User: An arginine flanked by aspartates marks this site on a BadM/Rrf2 family transcriptional regulator. What does the site want from a minibinder?

Target: MMISTRGRYALRVMLDLAEHNNGEYISLKEIADRQEISRKYLEGIMTVLSKAHLVDSSSGKTGGYRLVKPAEEYPVGDILRTVENDMIPVACMGESEAKCTRADKCYTMPFWMGLSRVIDNYLDSHTLKSLLEEGHREHCTCCNEFQKHAET

Starting binder: RYSRRYLRRERRIYRRELRRLQRKYRKYRRAIRRNPGDTAAKSGAFVAKRKIKYTRRLIRMYNALLRAAARQ

In silico complex, binder last:
């Protein structure tokens, strides 16, 4: 499993909506400009997110996109699973019982399923809000306090 | 090789999660019926339904592994 450019950009776009959330719709152009993503590529991402009810969309000259719920109600995993085709480590993990019945040649299947659970738990333990808070912490004034103590 | 006890334990975790998700889905469905314009409830229902589908698939995989282990 690999997180694609599509997954990375979807997360950046959702964070942009969360950071600028004042209840109003944010235009595609505004998001594209801030995130430095082409409008064409961004349109594809926003279509998928809108069809999944992760964003609210409005047409017209004042249209755009906005979140449908508070940022703390968006687990990162829900966003990534929406835009990625498959979050399962190996193709034989789920579609056919015939594939799963090769136990002697499939010693690693429970291992892959365990890995999938660890990844799901990690992605679902972070939200848009928690990522914003972590990012703001890195740019906060705490560094000034450390610098003040180190100079004495 | 993984034991049948381990596989049953893992399956039980997902069965509990499935029941939790189904209750959540029904809660959102009721909220949508009370207010068809509730966009947050629509989002919750969509996400829960997707998670239910995924969780059922994982349970089926554990069922298949348990059947294979019983044949040995």
């Amino acid at each position: 499993m690999m997180i694609s450019t599509r997954g990375r950009y979807a997360l950046r776009v959702m964070l942009d909506l969360a950071e600028h959330n004042n209840g109003e719709y944010i235009s595609l152009k505004e998001i594209a400009d801030r995130q430095e993503i082409s409008r064409k590529y961004l349109e594809g991402i926003m279509t998928v997110l809108s069809k999944a009810h992760l964003v609210d969309s409005s047409s017209g000259k004042t249209g755009g996109y906005r979140l449908v719920k508070p940022a703390e109600e968006y687990p990162v995993g829900d966003i990534l699973r929406t835009v990625e085709n498959d979050m399962i480590p190996v193709a034989c993990m789920g579609e056919s019982e015939a594939k799963c019945t090769r136990a002697d040649k499939c010693y690693t299947m429970p291992f892959w399923m365990g890995l999938s659970r660890v990844i799901d738990n990690y992605l679902d333990s972070h939200t848009l809000k928690s990522l914003l808070e972590e990012g703001h912490r890195e740019h906060c004034t705490c560094c000034n306090e450390f610098q003040k103590h180190a100079e004495t | 090789r993984y034991s049948r006890r381990y596989l049953r334990r893992e399956r039980r975790i997902y069965r509990r999660e499935l029941r939790r998700l189904q209750r959540k889905y029904r809660k959102y469905r009721r909220a949508i019926r009370r207010n068809p314009g509730d966009t947050a409830a629509k989002s919750g229902a969509f996400v829960a339904k997707r998670k239910i589908k995924y969780t059922r698939r994982l349970i089926r995989m554990y069922n298949a592994l348990l059947r294979a282990a019983a044949r040995q």

Reply: Every structure and binding effect here comes from computation rather than experiment. Each round alters the template, the best design so far. Substituted residues are the binder's, and their contact partners are the target's.

User: In binder helix 2, K51 forms a salt bridge with D78 near R81, and M61 packs against M93 and M113. What does K51Y/M61K do?

Reply: It is predicted to bind far worse, with no reliable placement. Losing the bridge or putting a charge among methionines could be responsible.

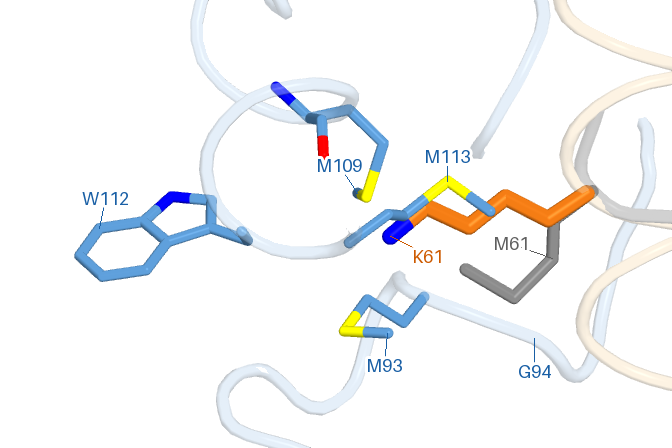
M61K, overlaid on the earlier pose near target M93 and M113, with the old side chain gray, the new orange and the target blue. In every panel, a dashed line is a polar contact in that particular model; the text follows the consensus of the predictions, so the two can differ.

User: And I13V/K42M/Y62L? I13 grazes R117, K42 grazes H53, and Y62 rests on M113.

Reply: Predicted binding is about the same. V13 makes no steady contact and binder Y14 leaves R117, but M42 packs against H53. L62 keeps M113, so leucine may suffice here.

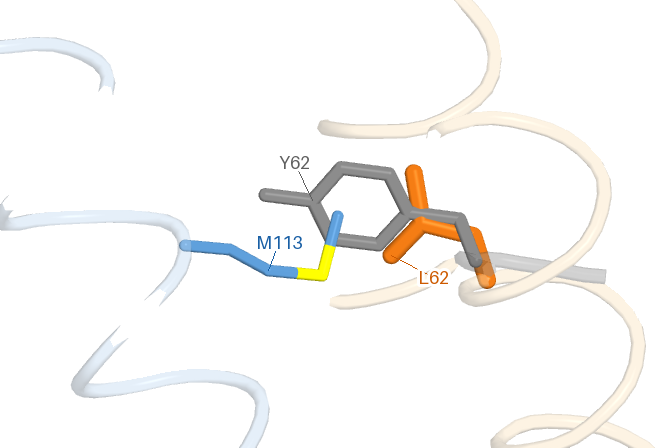
Y62L beside target M113.

User: What about I13F/K51I, at the light R117 contact and the D78 bridge?

Reply: The pair is predicted to bind worse, and its pose is uncertain. Again, removing the charge at 51 is a suspect.

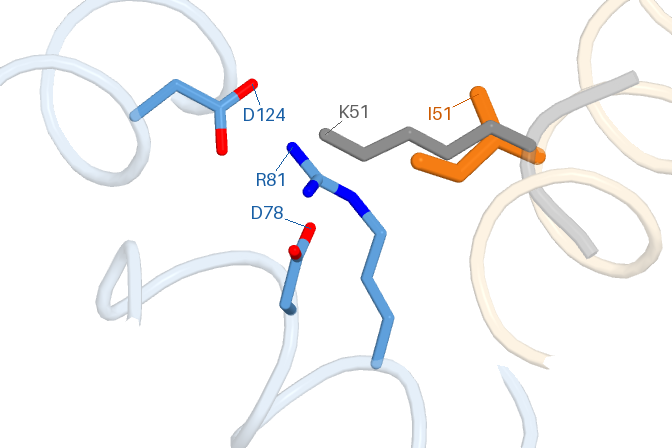
K51I near target D78, R81 and D124.

User: V47 and K51 both touch D78. How does V47N/K51R fare?

Reply: The prediction hardly moves. N47 still touches D78, while R51 bridges to D124, perhaps an even trade of aspartates.

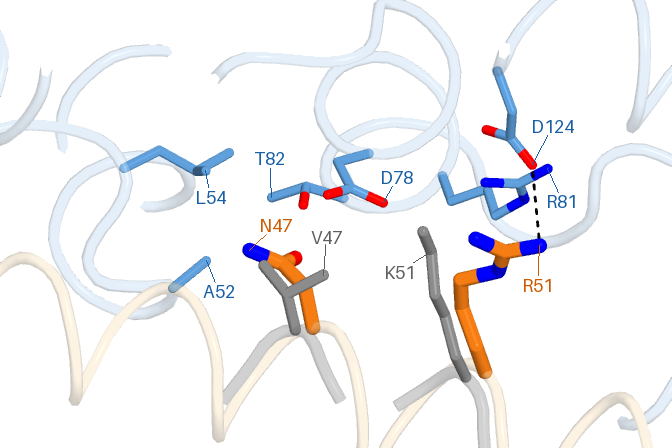
V47N/K51R near target D78, R81 and D124.

User: What of K51R/A64R, changing the D78 partner and an alanine without steady contacts?

Reply: It is expected to bind similarly. R51 reaches D124 and R81, and binder A68 meets D104. R64 only brushes C100 and A103, probably adding little.

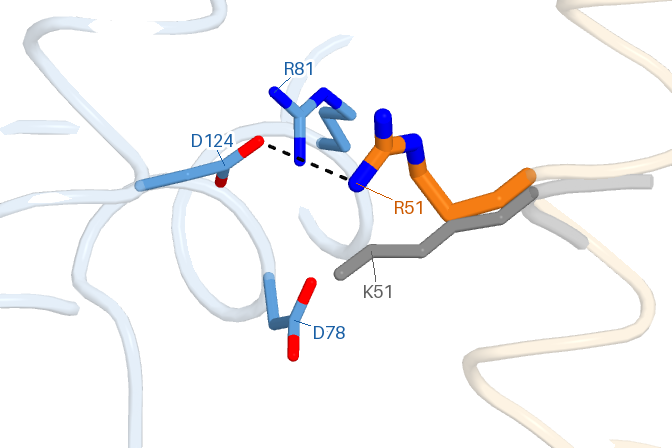
K51R among target D78, R81 and D124.

User: Y54 lies against I88 and hydrogen-bonds to S116 and D120. What if it changes along with the D78 bridge and the methionine contact, in K51R/Y54S/M61I?

Reply: Modelled binding stays level. S54 loses contact, R51 pairs with D124, and I61 adds M109 to M93 and M113. Gains may offset losses, or tyrosine may contribute little.

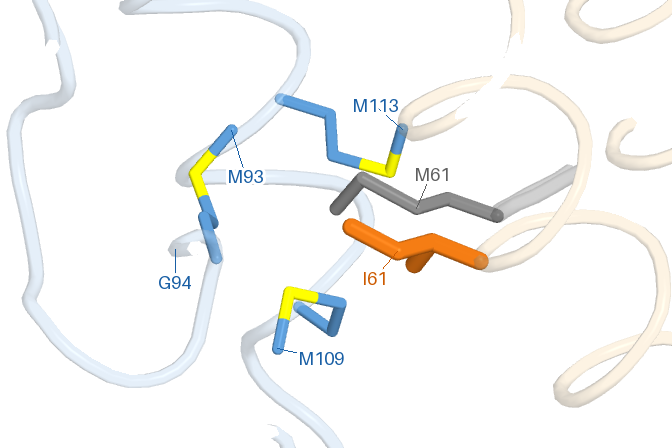
M61I beside target M93, M109 and M113.

User: And I13V/A40V/K51V? I13 skims R117, A40 skims V68 and K69, and K51 pairs with D78.

Reply: This variant is predicted to bind worse and has no dependable pose. Every uncharged replacement at 51 has accompanied a decline, suggesting the charge matters, though none is tested alone.

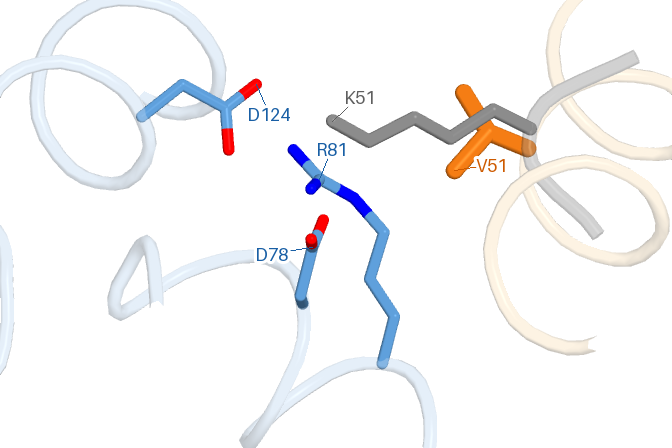
K51V near target D78, R81 and D124.

User: M61 sits on M93 and M113, and A68 brushes C100 and A103. What does M61Y/A68L give?

Reply: Worse predicted binding. Yet Y61 keeps both methionines and hydrogen-bonds to the backbone of C92, M93 and G94, while L68 meets D104. The contacts don't explain the decline.

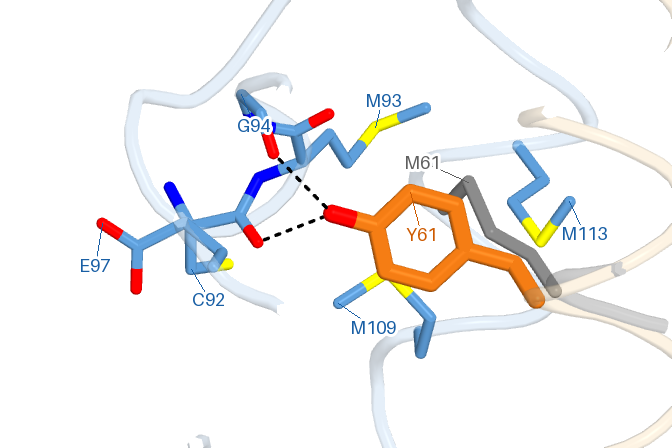
M61Y beside target C92, M93, G94 and M113.

User: Y2, in a loop, covers P110 and F111. S43 hydrogen-bonds to K69 and the H53 backbone. What about Y2F/S43A?

Reply: It is predicted to bind worse. F2 retains its partners, whereas A43 keeps only packing against H53, so the missing serine hydroxyl is the likelier cause.

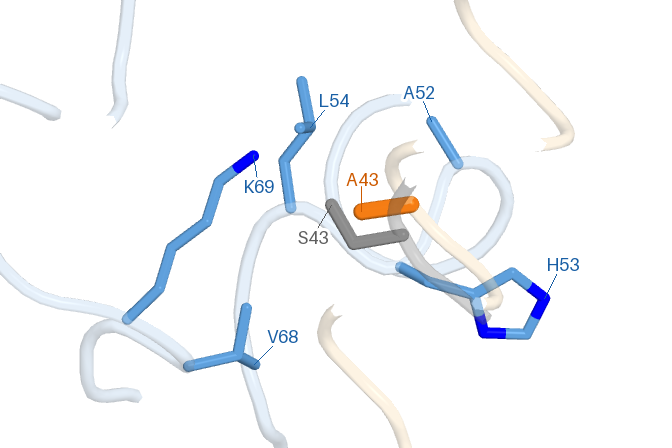
S43A near target H53 and K69.

User: And A40F/S43A, changing that serine and the alanine skimming V68 and K69?

Reply: Predicted binding is far worse, and no trustworthy pose emerges. Phenylalanine may crowd the target loop, compounding the loss of the hydroxyl.

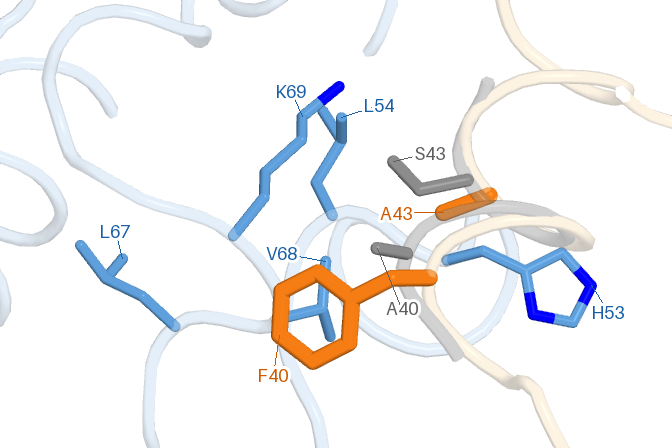
A40F/S43A, overlaid on the earlier pose near target H53, V68 and K69.

User: What about Y2F/Y54R, replacing the tyrosine on P110 and F111 and the one on I88, S116 and D120?

Reply: It is predicted to bind far better and becomes the template. F2 packs as before. R54 forms salt bridges with D86 and D120, hydrogen-bonds to the M87 backbone and lies against R81. Arginine probably drives the gain, its broad charged group engaging both acids despite R81's like charge, but it is not tested alone.

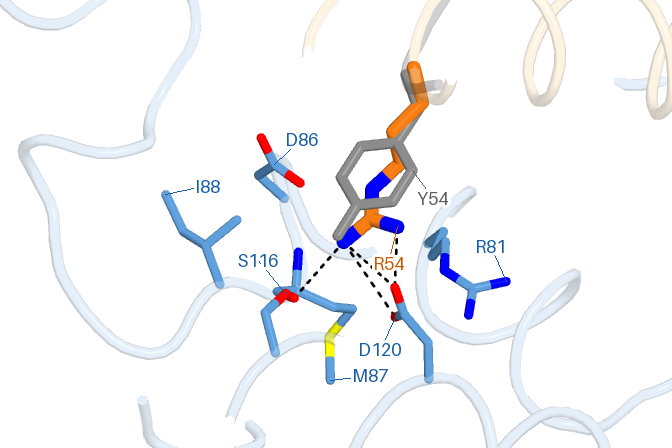
Y54R among target R81, D86, M87 and D120.

User: On this template, Y14 touches R117, and M61 touches M93 and M113. How does Y14F/M61A do?

Reply: The pair is predicted to bind worse. F14 keeps R117, but A61 reaches only M113, and binder R57 loses a hydrogen bond to the M93 backbone. Alanine seems too small for this patch.

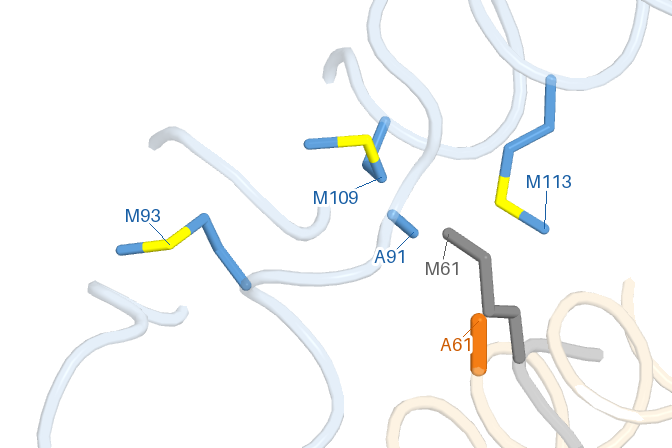
M61A near target M93 and M113.

User: And K51R/Y62L, at the D78 bridge and the M113 contact?

Reply: Modelled binding is worse. R51 switches to D124, L62 keeps M113, and binder R50 loses a hydrogen bond to T82. Both substitutions appear in earlier neutral rounds, so context may matter; the contacts offer no clear explanation.

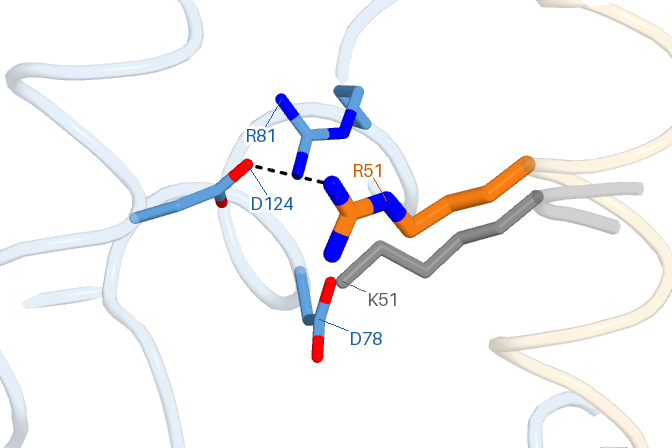
K51R beside target D78, R81 and D124.

User: G44 has no steady partner, R50 hydrogen-bonds to T82 and the R81 backbone, and L58 grazes M93 and M113. What does G44N/R50K/L58F do?

Reply: This combination is predicted to bind better and is carried forward. N44 hydrogen-bonds to K69 and E73, and F58 packs against M93 and S116. Together they plausibly outweigh the bonds lost by K50, which only brushes R81 and T82.

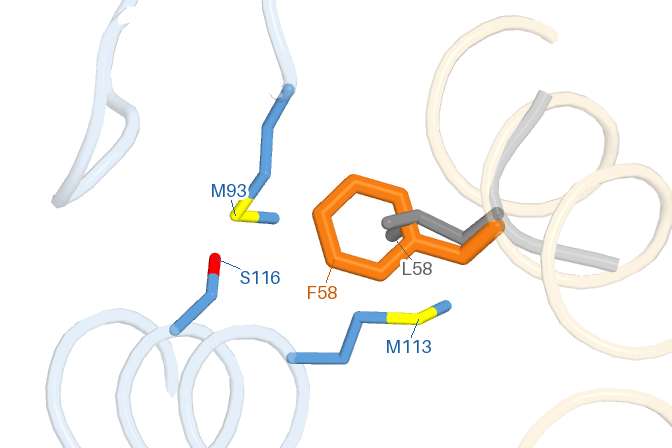
L58F beside target M93, M113 and S116.

User: F2 covers P110 and F111, and E10, in helix 1, pairs with R117. What about F2W/E10P?

Reply: No real change in binding is predicted. W2 trades F111 for packing and a backbone hydrogen bond with Y107, while P10 loses the salt bridge. The effects may cancel.

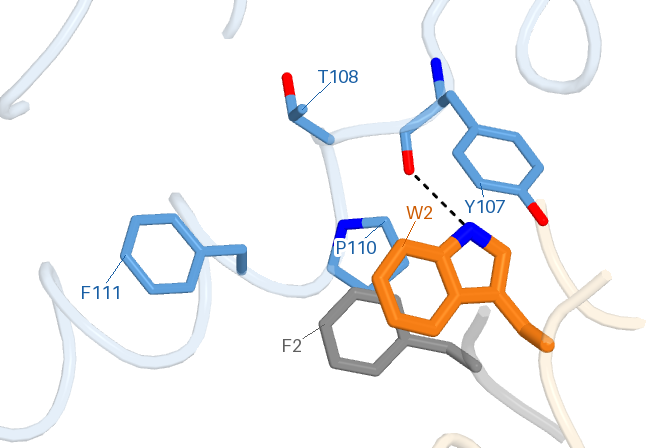
F2W near target Y107, P110 and F111.

User: And E10M/K51R? E10 bridges to R117, and K51 now reaches both D78 and D124.

Reply: It is predicted to bind better, making it the template. R51 holds both aspartates, unlike in earlier rounds, which may help. M10 only grazes R117, and binder I13 and Y14 stop packing there, so the contacts don't fully account for the gain.

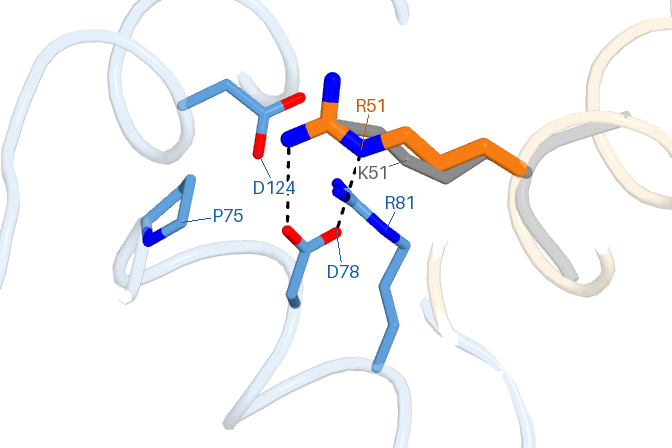
K51R among target P75, D78, R81 and D124.

User: Y14 now skims R117, while R54 contacts R81, M87, S116 and D120. What does Y14N/R54K give?

Reply: A design predicted to bind worse. N14 has no steady partner. K54 keeps the hydrogen bonds and the D120 bridge but loses packing against R81 and M87, suggesting that arginine's flat shape matters alongside its charge.

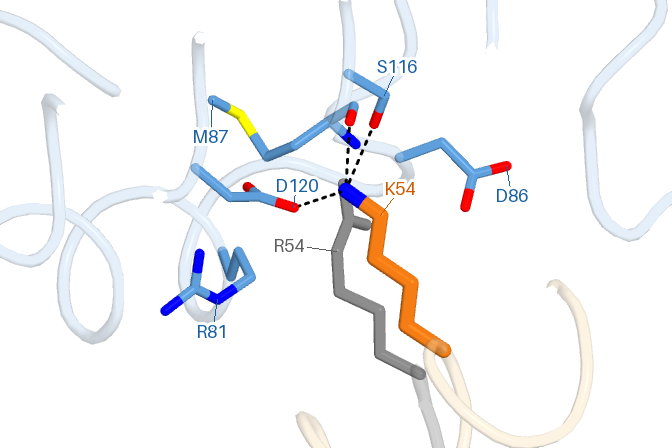
R54K near target R81, M87, S116 and D120.

User: Which design is best overall, and what does it teach?

Reply: The template carrying Y2F/E10M/G44N/R50K/K51R/Y54R/L58F, which is predicted to bind far better than the start, in a confidently modelled pose.

Its sequence: RFSRRYLRRMRRIYRRELRRLQRKYRKYRRAIRRNPGDTAAKSNAFVAKKRIKRTRRFIRMYNALLRAAARQ

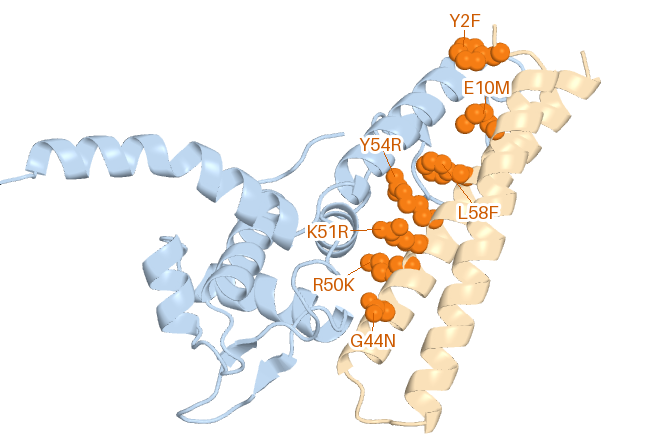
The final complex, with the target pale blue, the binder pale orange and the substituted side chains as orange spheres.

The predictions favor an interface carried by binder helix 2, though grouped substitutions leave individual roles inferred. Around target R81, they favor positive side chains that reach the aspartates: arginine at binder 54, and lysine or, depending on context, arginine at 51. Toward target H53, K69 and E73, they favor small hydrogen-bonding residues, binder S43 and N44.

The target's M93, M109 and M113 suit hydrophobic partners, supplied by binder F58, M61, Y62 and L65, while an aromatic at binder 2 covers target P110. The salt bridge from binder 10 appears dispensable.

On the binder, the predictions argue against uncharged residues at 51, lysine at 54, alanine at 43, bulk at 40, and alanine, lysine or tyrosine at 61.